Engineer: The target is a bacterial YhcG N-terminal domain-containing protein, with this sequence: MAKKSINILDKDYTRWVKELSTRYRKSQIKAAVKVNSEMLRYYWELGRDIVTKQAESKWGSGFMKNLSRDLKAQISSATCFSPTNILYMKNFYRPI

The starting design is a 94-residue minibinder: SEKELLEKAEKDFDEKYKNSDELPSFKIIVDFLKENPKYSSLYDIFKEKYGDLADEVLKEFDKVFEEIIKERPGLTNKQKRRIKFIFLSLMLFN

Backbone model:
Amino acid sequence: MAKKSINILDKDYTRWVKELSTRYRKSQIKAAVKVNSEMLRYYWELGRDIVTKQAESKWGSGFMKNLSRDLKAQISSATCFSPTNILYMKNFYRPI
Amino acid sequence: SEKELLEKAEKDFDEKYKNSDELPSFKIIVDFLKENPKYSSLYDIFKEKYGDLADEVLKEFDKVFEEIIKERPGLTNKQKRRIKFIFLSLMLFN
């Protein structure tokens, strides 16, 4: 019996391949979570800066729109700097 | 929009858990989305992004949340829930 195709379908081999696949996916998720965590720290810090600098009082009621415009101009590939998202970052640090 | 839907989910979640004195984990929040037909599309977005490893991701989200809020002592559980929903919005839609 024992054809080589049967050995490839061995339960130990099949389990090991599944184990390797699971380990790879876990590694990918941990890497993605780490990248996302650094971005969340950035969002939190931006929100903290808006509050602690009293930016809206200091620079006026148009501050959010102006910051959005200026950040997009400096980082043209970024999609996270809409005025609504910047407001979310402020509220991330200081929830209403 | 999905952001507006998540804000509505937060309001319903707060009403359901208004008498709870414990901070819900991200798993509890995401299970609420999964089990409520009005919000299952938000769960679908989460599931599409994280797949079979969703439970591990939710544990990591809770760890990151705890690290981030360390600089803000004195937050109420209501404020922490708000932060968790903003956390989800930023993770799912950015």
């Amino acid at each position: 019996m024992a054809k080589k195709s049967i050995n490839i379908l061995d339960k130990d081999y099949t389990r090991w391949v599944k184990e390797l696949s699971t380990r790879y996916r876990k590694s990918q998720i941990k890497a993605a979570v780490k990248v996302n965590s650094e971005m969340l720290r950035y969002y939190w810090e931006l929100g903290r800066d808006i509050v602690t600098k009293q930016a809206e009082s200091k620079w006026g009621s148009g501050f959010m729109k102006n910051l959005s415009r200026d950040l997009k101009a400096q980082i043209s590939s970024a999609t996270c700097f809409s005025p609504t998202n910047i407001l979310y970052m402020k509220n991330f640090y200081r929830p209403i | 929009s999905e952001k507006e839907l998540l804000e509505k989910a937060e309001k319903d979640f707060d009403e359901k858990y208004k008498n709870s004195d414990e901070l819900p984990s991200f798993k509890i929040i995401v299970d609420f989305l999964k089990e409520n037909p009005k919000y299952s599309s938000l769960y679908d977005i989460f599931k599409e992004k994280y797949g079979d490893l969703a439970d591990e991701v939710l544990k990591e989200f809770d760890k990151v949340f705890e690290e981030i809020i360390k600089e803000r002592p004195g937050l109420t559980n209501k404020q922490k829930r708000r932060i968790k929903f903003i956390f989800l919005s930023l993770m799912l839609f950015n």

Where do they meet?

Analyst: The binder's fourth and fifth helices lie across a largely helical site. Its middle holds the target's L40, Y43, W44, Y88, F92 and P95, with I29 and V33 to one side and the charged R41 and R48 nearby. The binder's first helix reaches the target's N85 and Y88. All structures and changes in binding discussed here are computed, and no measurement confirms them.

Engineer: Call the best design so far the template. What does I to S at binder position 83 do?

Analyst: I83, in the fifth helix, rests against the target's F92 and P95. With the replacement, the modelled interaction gets much stronger, and this variant becomes the template. S83 hydrogen bonds to the backbone of F92, while the binder's Y50 and L75 gain contacts with the target's N36 and P95. A smaller side chain probably lets the helix settle closer.

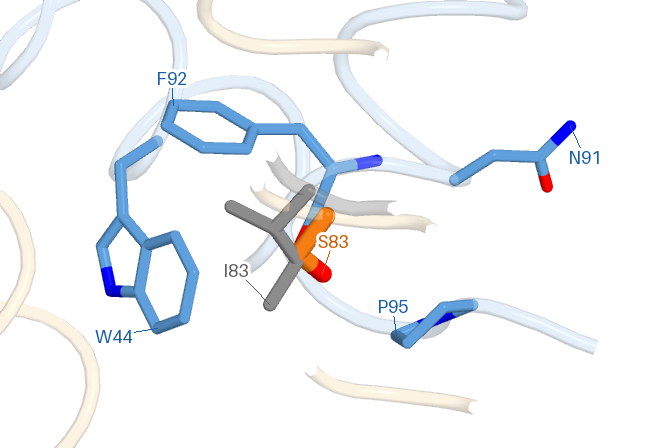
I to S at position 83, with the old side chain gray, the new one orange, and the target's W44, N91, F92 and P95 blue. Only one of the repeated predictions is pictured each time, with dashes for its possible hydrogen bonds; the description keeps to bonds found in a majority of the models.

Engineer: And S to V at 83, where serine has that backbone hydrogen bond?

Analyst: The modelled interaction weakens, so serine stays. Valine touches the target's F92 and P95 but cannot make the bond, and the binder's I69 loses contact with W44. The branched side chain may hold the surfaces apart.

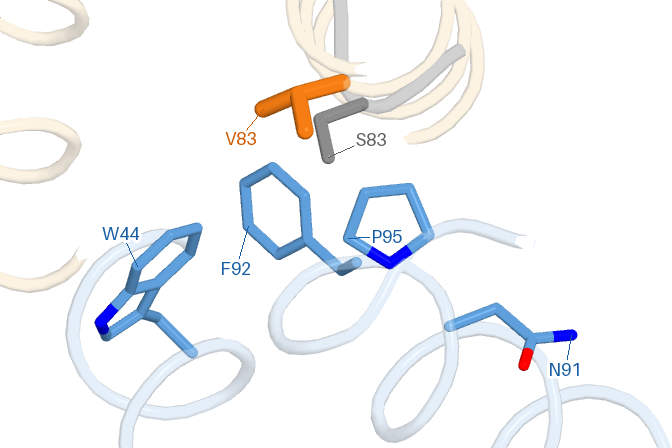
S to V at position 83, beside the target's W44, F92 and P95.

Engineer: E7, in the binder's first helix, hydrogen bonds to the target's Y88. What about E to A there?

Analyst: The modelled interaction is essentially unchanged, and the template keeps E7. Alanine has no lasting contact with the target, which suggests that this peripheral bond adds little over bonding to water.

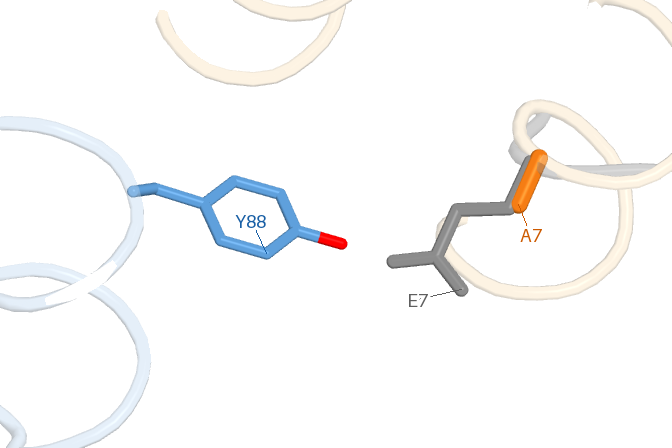
E to A at position 7, with the target's Y88.

Engineer: What about K to F at position 3 together with D to K at 52?

Analyst: K3 hydrogen bonds to the target's N85, while D52, in a loop, has no persistent contact in this template. The modelled interaction holds about level, and neither replacement is kept. F3 lies against N85 and Y88, and K52 makes no regular contact either. The new packing may be offset by the lost bond and a few contacts lost elsewhere.

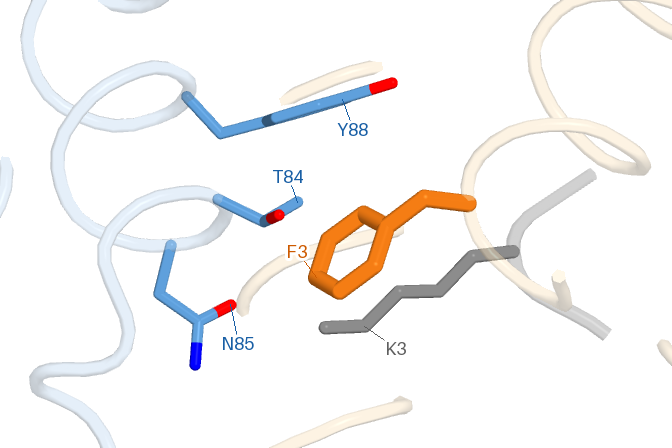
K to F at position 3, near the target's T84, N85 and Y88.

Engineer: The binder's E60, in the fourth helix, touches the target's V33, and its loop residue L75 touches P95. How do E to R at 60 and L to D at 75 fare together?

Analyst: The modelled interaction is far weaker, and the template stands. No reliable bound arrangement emerges, so there are no new contacts to read. Arginine might be repelled by nearby target lysines, or aspartate might spoil a nonpolar contact, but the pair cannot be separated.

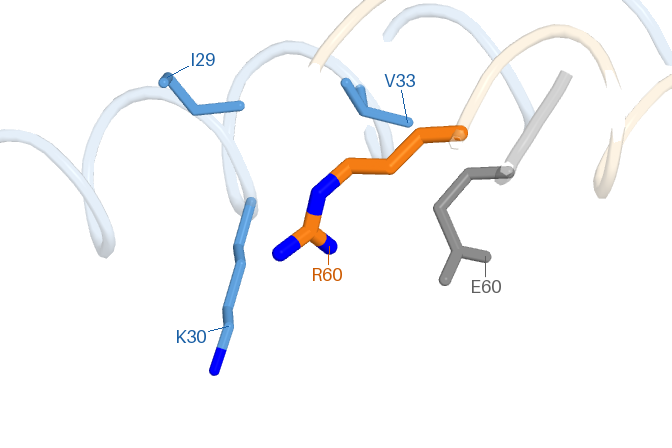
E to R at position 60, near the target's I29, K30 and V33.

Engineer: What happens with R to H at position 72?

Analyst: This loop arginine lies against the target's W44 and Y93 and hydrogen bonds to the Y93 backbone. Histidine makes the modelled interaction much weaker, so R72 remains. Yet H72 keeps those same contacts, and only the binder's E71 loses its packing against W44. That hardly explains so large a drop, though arginine's reach and positive charge may suit the aromatic rings better.

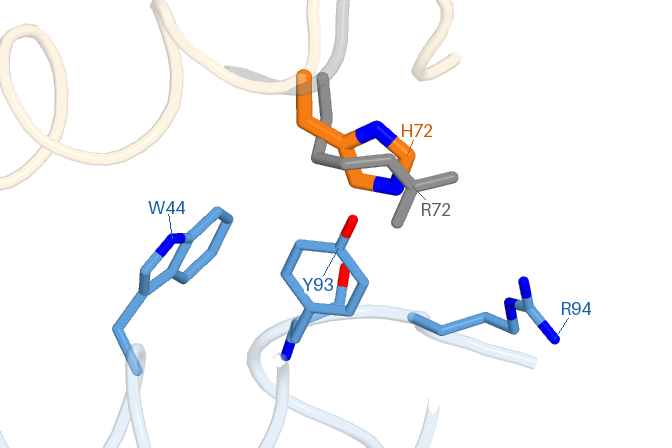
R to H at position 72, with the target's W44, Y93 and R94.

Engineer: Take K to R at position 3 with E to R at 56. K3 bonds to the target's N85, and E56, in the fourth helix, currently forms a salt bridge with its K30.

Analyst: Here the modelled interaction gets stronger, and both replacements enter the template. R3 keeps the bond to N85, while R56 gives up the salt bridge and lies against I29. The binder's Y50 gains packing against N36, and its E60 and F61 against S37, although its L90 loses some contacts. This end may fit more closely, but neither replacement can be credited alone.

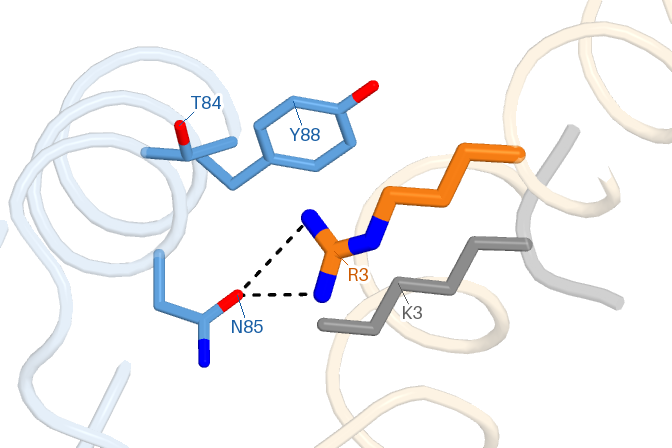
K to R at position 3, near the target's T84, N85 and Y88.

Engineer: What of R to K at position 3 combined with F to W at 87?

Analyst: R3 bonds to the target's N85, and F87, in the fifth helix, sits against its L40, Y43 and F92. The modelled interaction weakens sharply, and both are set aside. K3 still bonds to N85. W87 keeps L40 and F92 but loses Y43, and the binder's F61 comes off L40. The larger ring may crowd this patch, though the lysine could share the blame.

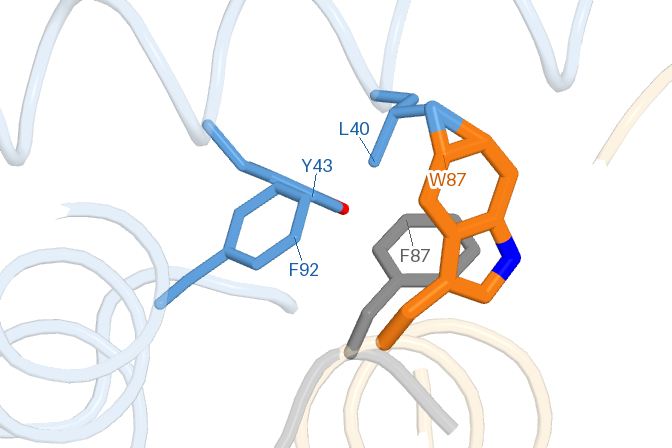
F to W at position 87, among the target's L40, Y43 and F92.

Engineer: Suppose R to K at 3 comes with S to I at 83 instead. The old residues bond to the target's N85 and F92 backbone, respectively.

Analyst: The result is a much weaker modelled interaction, leaving the template as it is. K3 keeps its bond, while I83 trades its own for packing against W44, F92 and P95. Contacts shift elsewhere, including losses at the target's V33, N36 and S37. The earlier comparison at 83 makes isoleucine the likelier cause, and shows that touching more residues need not mean fitting better.

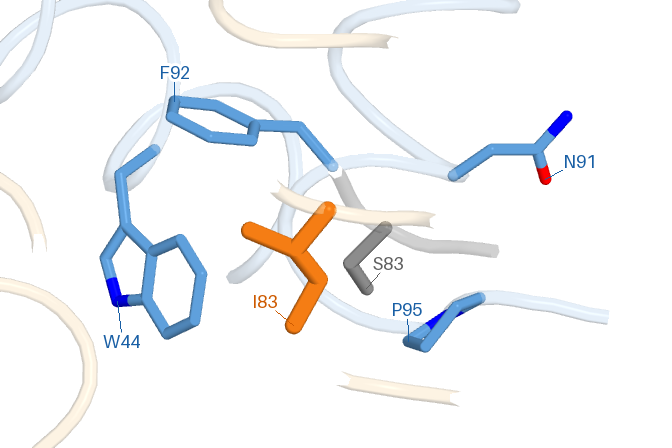
S to I at position 83, beside the target's W44, F92 and P95.

Engineer: I69, in the binder's fourth helix, rests on the target's W44. What does I to N do?

Analyst: It makes the modelled interaction far weaker, so isoleucine stays. N69 has no sustained target contact. The binder's R72 gains a bond to the F92 backbone but loses packing against Y93, and its Q79 leaves P95. A polar amide is probably a poor substitute for hydrocarbon beside the tryptophan ring.

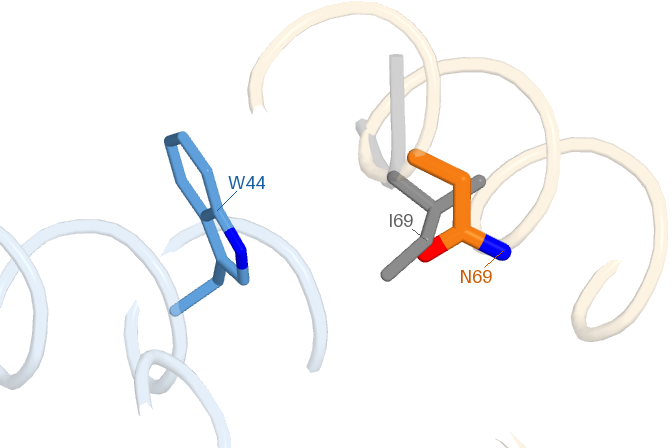
I to N at position 69, with the target's W44.

Engineer: How about E to D at position 60 with S to A at 83?

Analyst: E60 touches the target's V33 and S37, and S83 both touches F92 and bonds to its backbone. There is little change in the modelled interaction, and the template carries on without either. D60 keeps both contacts and adds a hydrogen bond to S37, while A83 nestles against F92 and P95. Smallness at 83 may matter more than the hydroxyl, unless the new bond at 60 masks a loss.

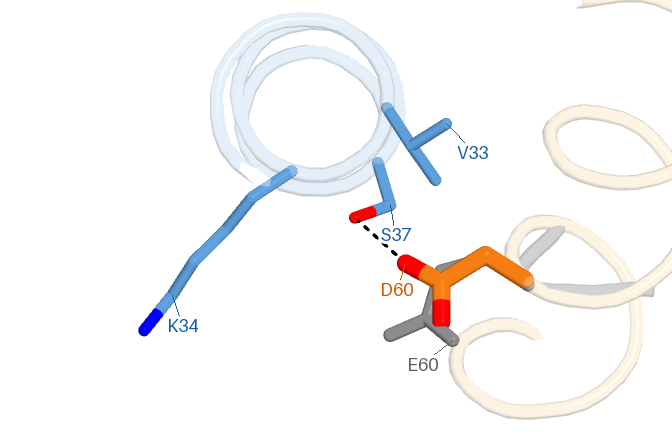
E to D at position 60, near the target's V33, K34 and S37.

Engineer: And I to D at 69, the isoleucine against the target's W44?

Analyst: The modelled interaction gets much weaker, and I69 is retained. Aspartate makes no stable contact, and W44 also loses its hydrogen bond with the binder's E71 and its packing with R72. Together with the asparagine result, this suggests that a nonpolar residue here supports the whole cluster around W44.

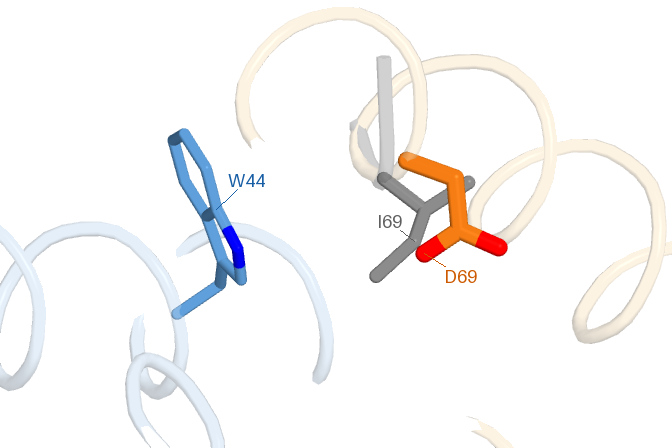
I to D at position 69, with the target's W44.

Engineer: Consider S to D at 83 with F to M at 87. S83 bonds to the target's F92 backbone, and F87 touches L40, Y43 and F92.

Analyst: That pair greatly weakens the modelled interaction and is not adopted. The prediction gives no trustworthy placement for the binder. A buried charge at 83 is a plausible cause, but this variant cannot distinguish it from an effect of methionine.

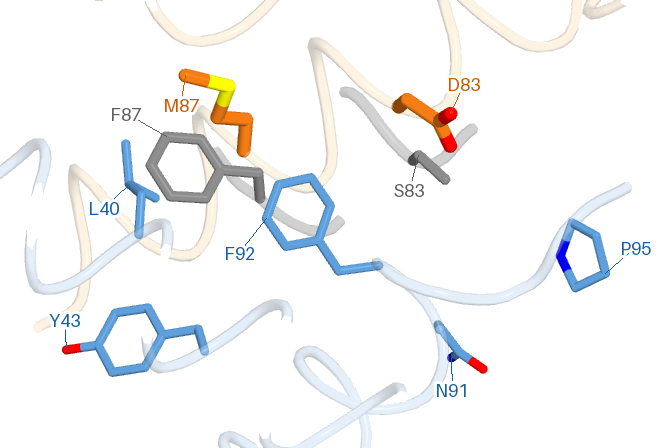
F to M at position 87 and S to D at 83, with the target's L40, Y43, F92 and P95.

Engineer: What does R to S at position 82 do?

Analyst: R82, in the fifth helix, leans on the target's P95. With serine the modelled interaction is weaker, so arginine stays. S82 only grazes P95, and the binder also loses contacts with the target's I29, N36 and S37. The long hydrocarbon stem of arginine probably covers the proline in a way serine cannot.

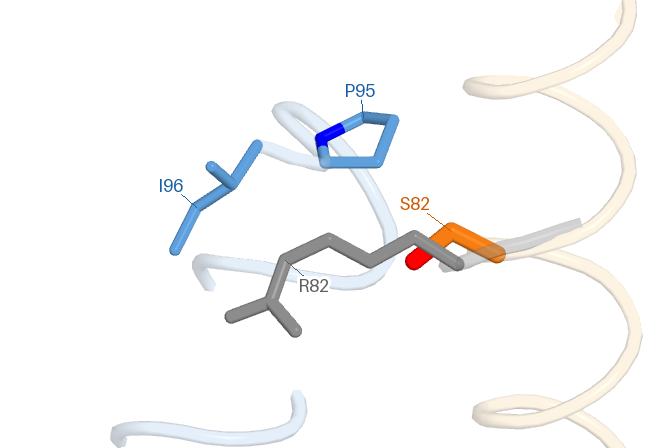
R to S at position 82, near the target's P95 and I96.

Engineer: What about F to L at 87, where the ring meets the target's L40, Y43 and F92?

Analyst: The modelled interaction strengthens, and L87 joins the template. Leucine keeps L40 and F92 but loses Y43, and a little packing disappears elsewhere, so the contacts do not explain the gain. A smaller, still hydrophobic side chain may fit with less strain.

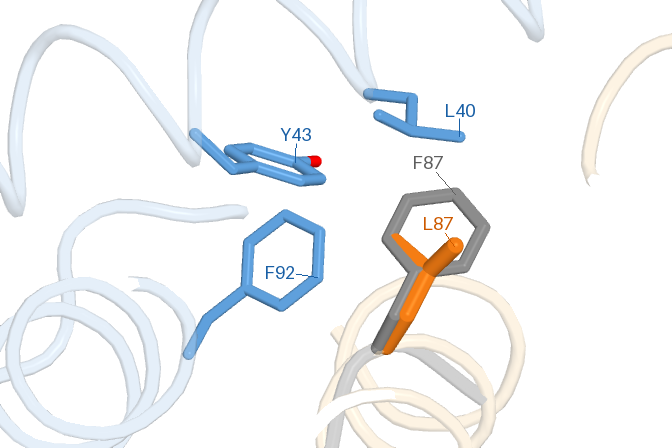
F to L at position 87, among the target's L40, Y43 and F92.

Engineer: And S to D at 83 by itself, replacing the serine bonded to the target's F92 backbone?

Analyst: A far weaker modelled interaction follows, with no dependable bound structure, and S83 stays. Aspartate would likely bury a charge near a backbone carbonyl to which it cannot donate a hydrogen bond. It may thus account for the earlier paired result, leaving methionine at 87 an open question.

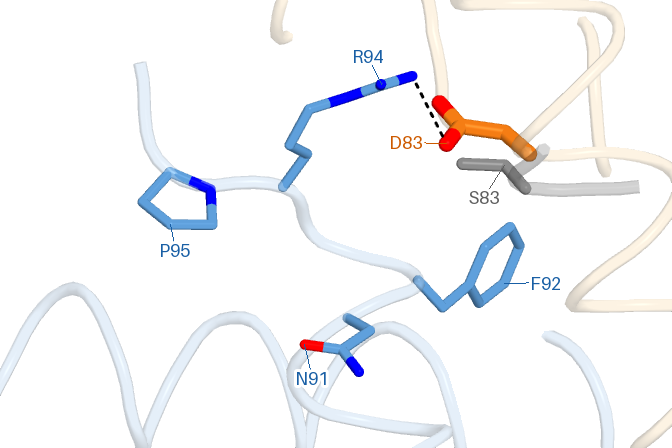
S to D at position 83, beside the target's N91, F92, R94 and P95.

Engineer: How does S to F fare at that same contact with the target's F92?

Analyst: The modelled interaction weakens greatly, so the template keeps serine. Again the binder finds no convincing position. Despite the nonpolar neighbors, there is probably no room for a ring.

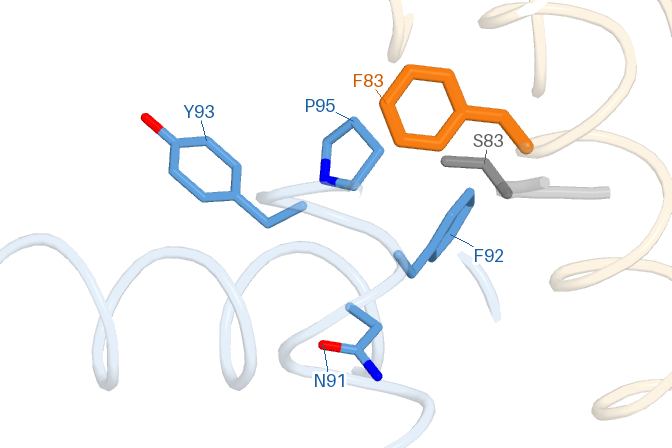
S to F at position 83, beside the target's F92, Y93 and P95.

Engineer: E60 touches the target's V33 and S37. What does E to V do?

Analyst: The modelled interaction stays about the same, and E60 is kept. Valine touches both residues too, with small gains and losses elsewhere. The negative charge appears dispensable here.

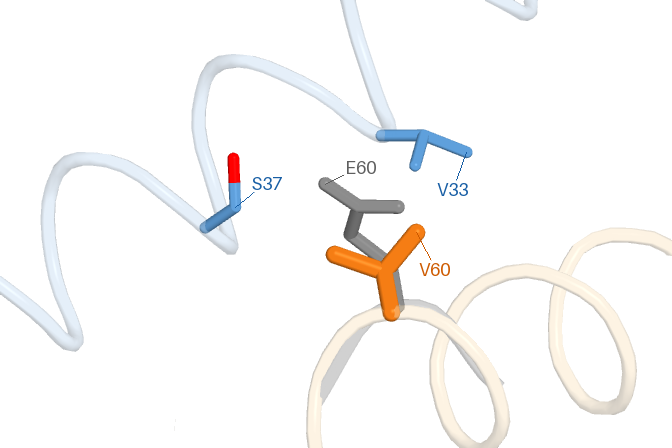
E to V at position 60, with the target's V33 and S37.

Engineer: And R to K at 82, the arginine leaning on the target's P95?

Analyst: That leaves the modelled interaction much as it is, and the template unaltered. Lysine also rests on P95. Given the serine result, a long side chain, perhaps helped by positive charge, seems to be what counts.

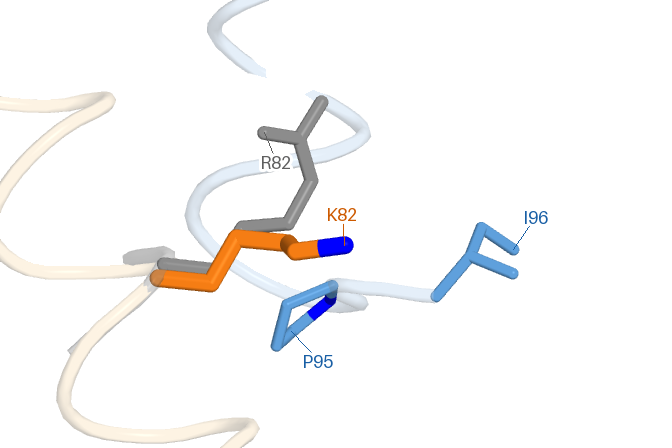
R to K at position 82, near the target's P95 and I96.

Engineer: Which design comes out best overall?

Analyst: The one carrying K to R at 3, E to R at 56, I to S at 83 and F to L at 87. Its modelled interaction is much stronger than the starting design's, and its interface is predicted with confidence. Its sequence is: SERELLEKAEKDFDEKYKNSDELPSFKIIVDFLKENPKYSSLYDIFKEKYGDLADRVLKEFDKVFEEIIKERPGLTNKQKRRSKFILLSLMLFN

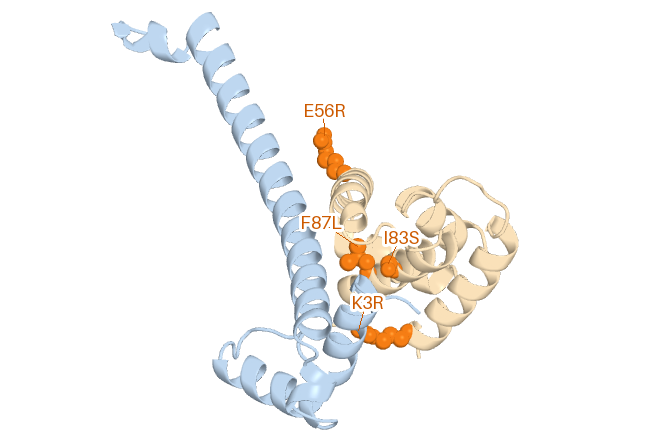
The final complex, with the target pale blue, the binder pale orange, and side chains that differ from the start as orange spheres.

Engineer: So what does this target want from a binder?

Analyst: The predictions favor a close fit around the target's L40, W44, F92 and P95. Binder position 83 should be small and uncharged, with serine able to bond to the F92 backbone and alanine apparently tolerated. Leucine is preferred to phenylalanine at 87. The target's W44 is best served by nonpolar isoleucine at 69 and arginine at 72, and its P95 by arginine or lysine at 82. Arginines at 3 and 56 are favored as a pair, while 7 accepts alanine and 60 accepts valine.

The predictions argue against branched, bulky or acidic residues at 83, asparagine or aspartate at 69, histidine at 72 and serine at 82. Tryptophan at 87, arginine at 60 and aspartate at 75 are also suspect, though each appears only alongside another replacement.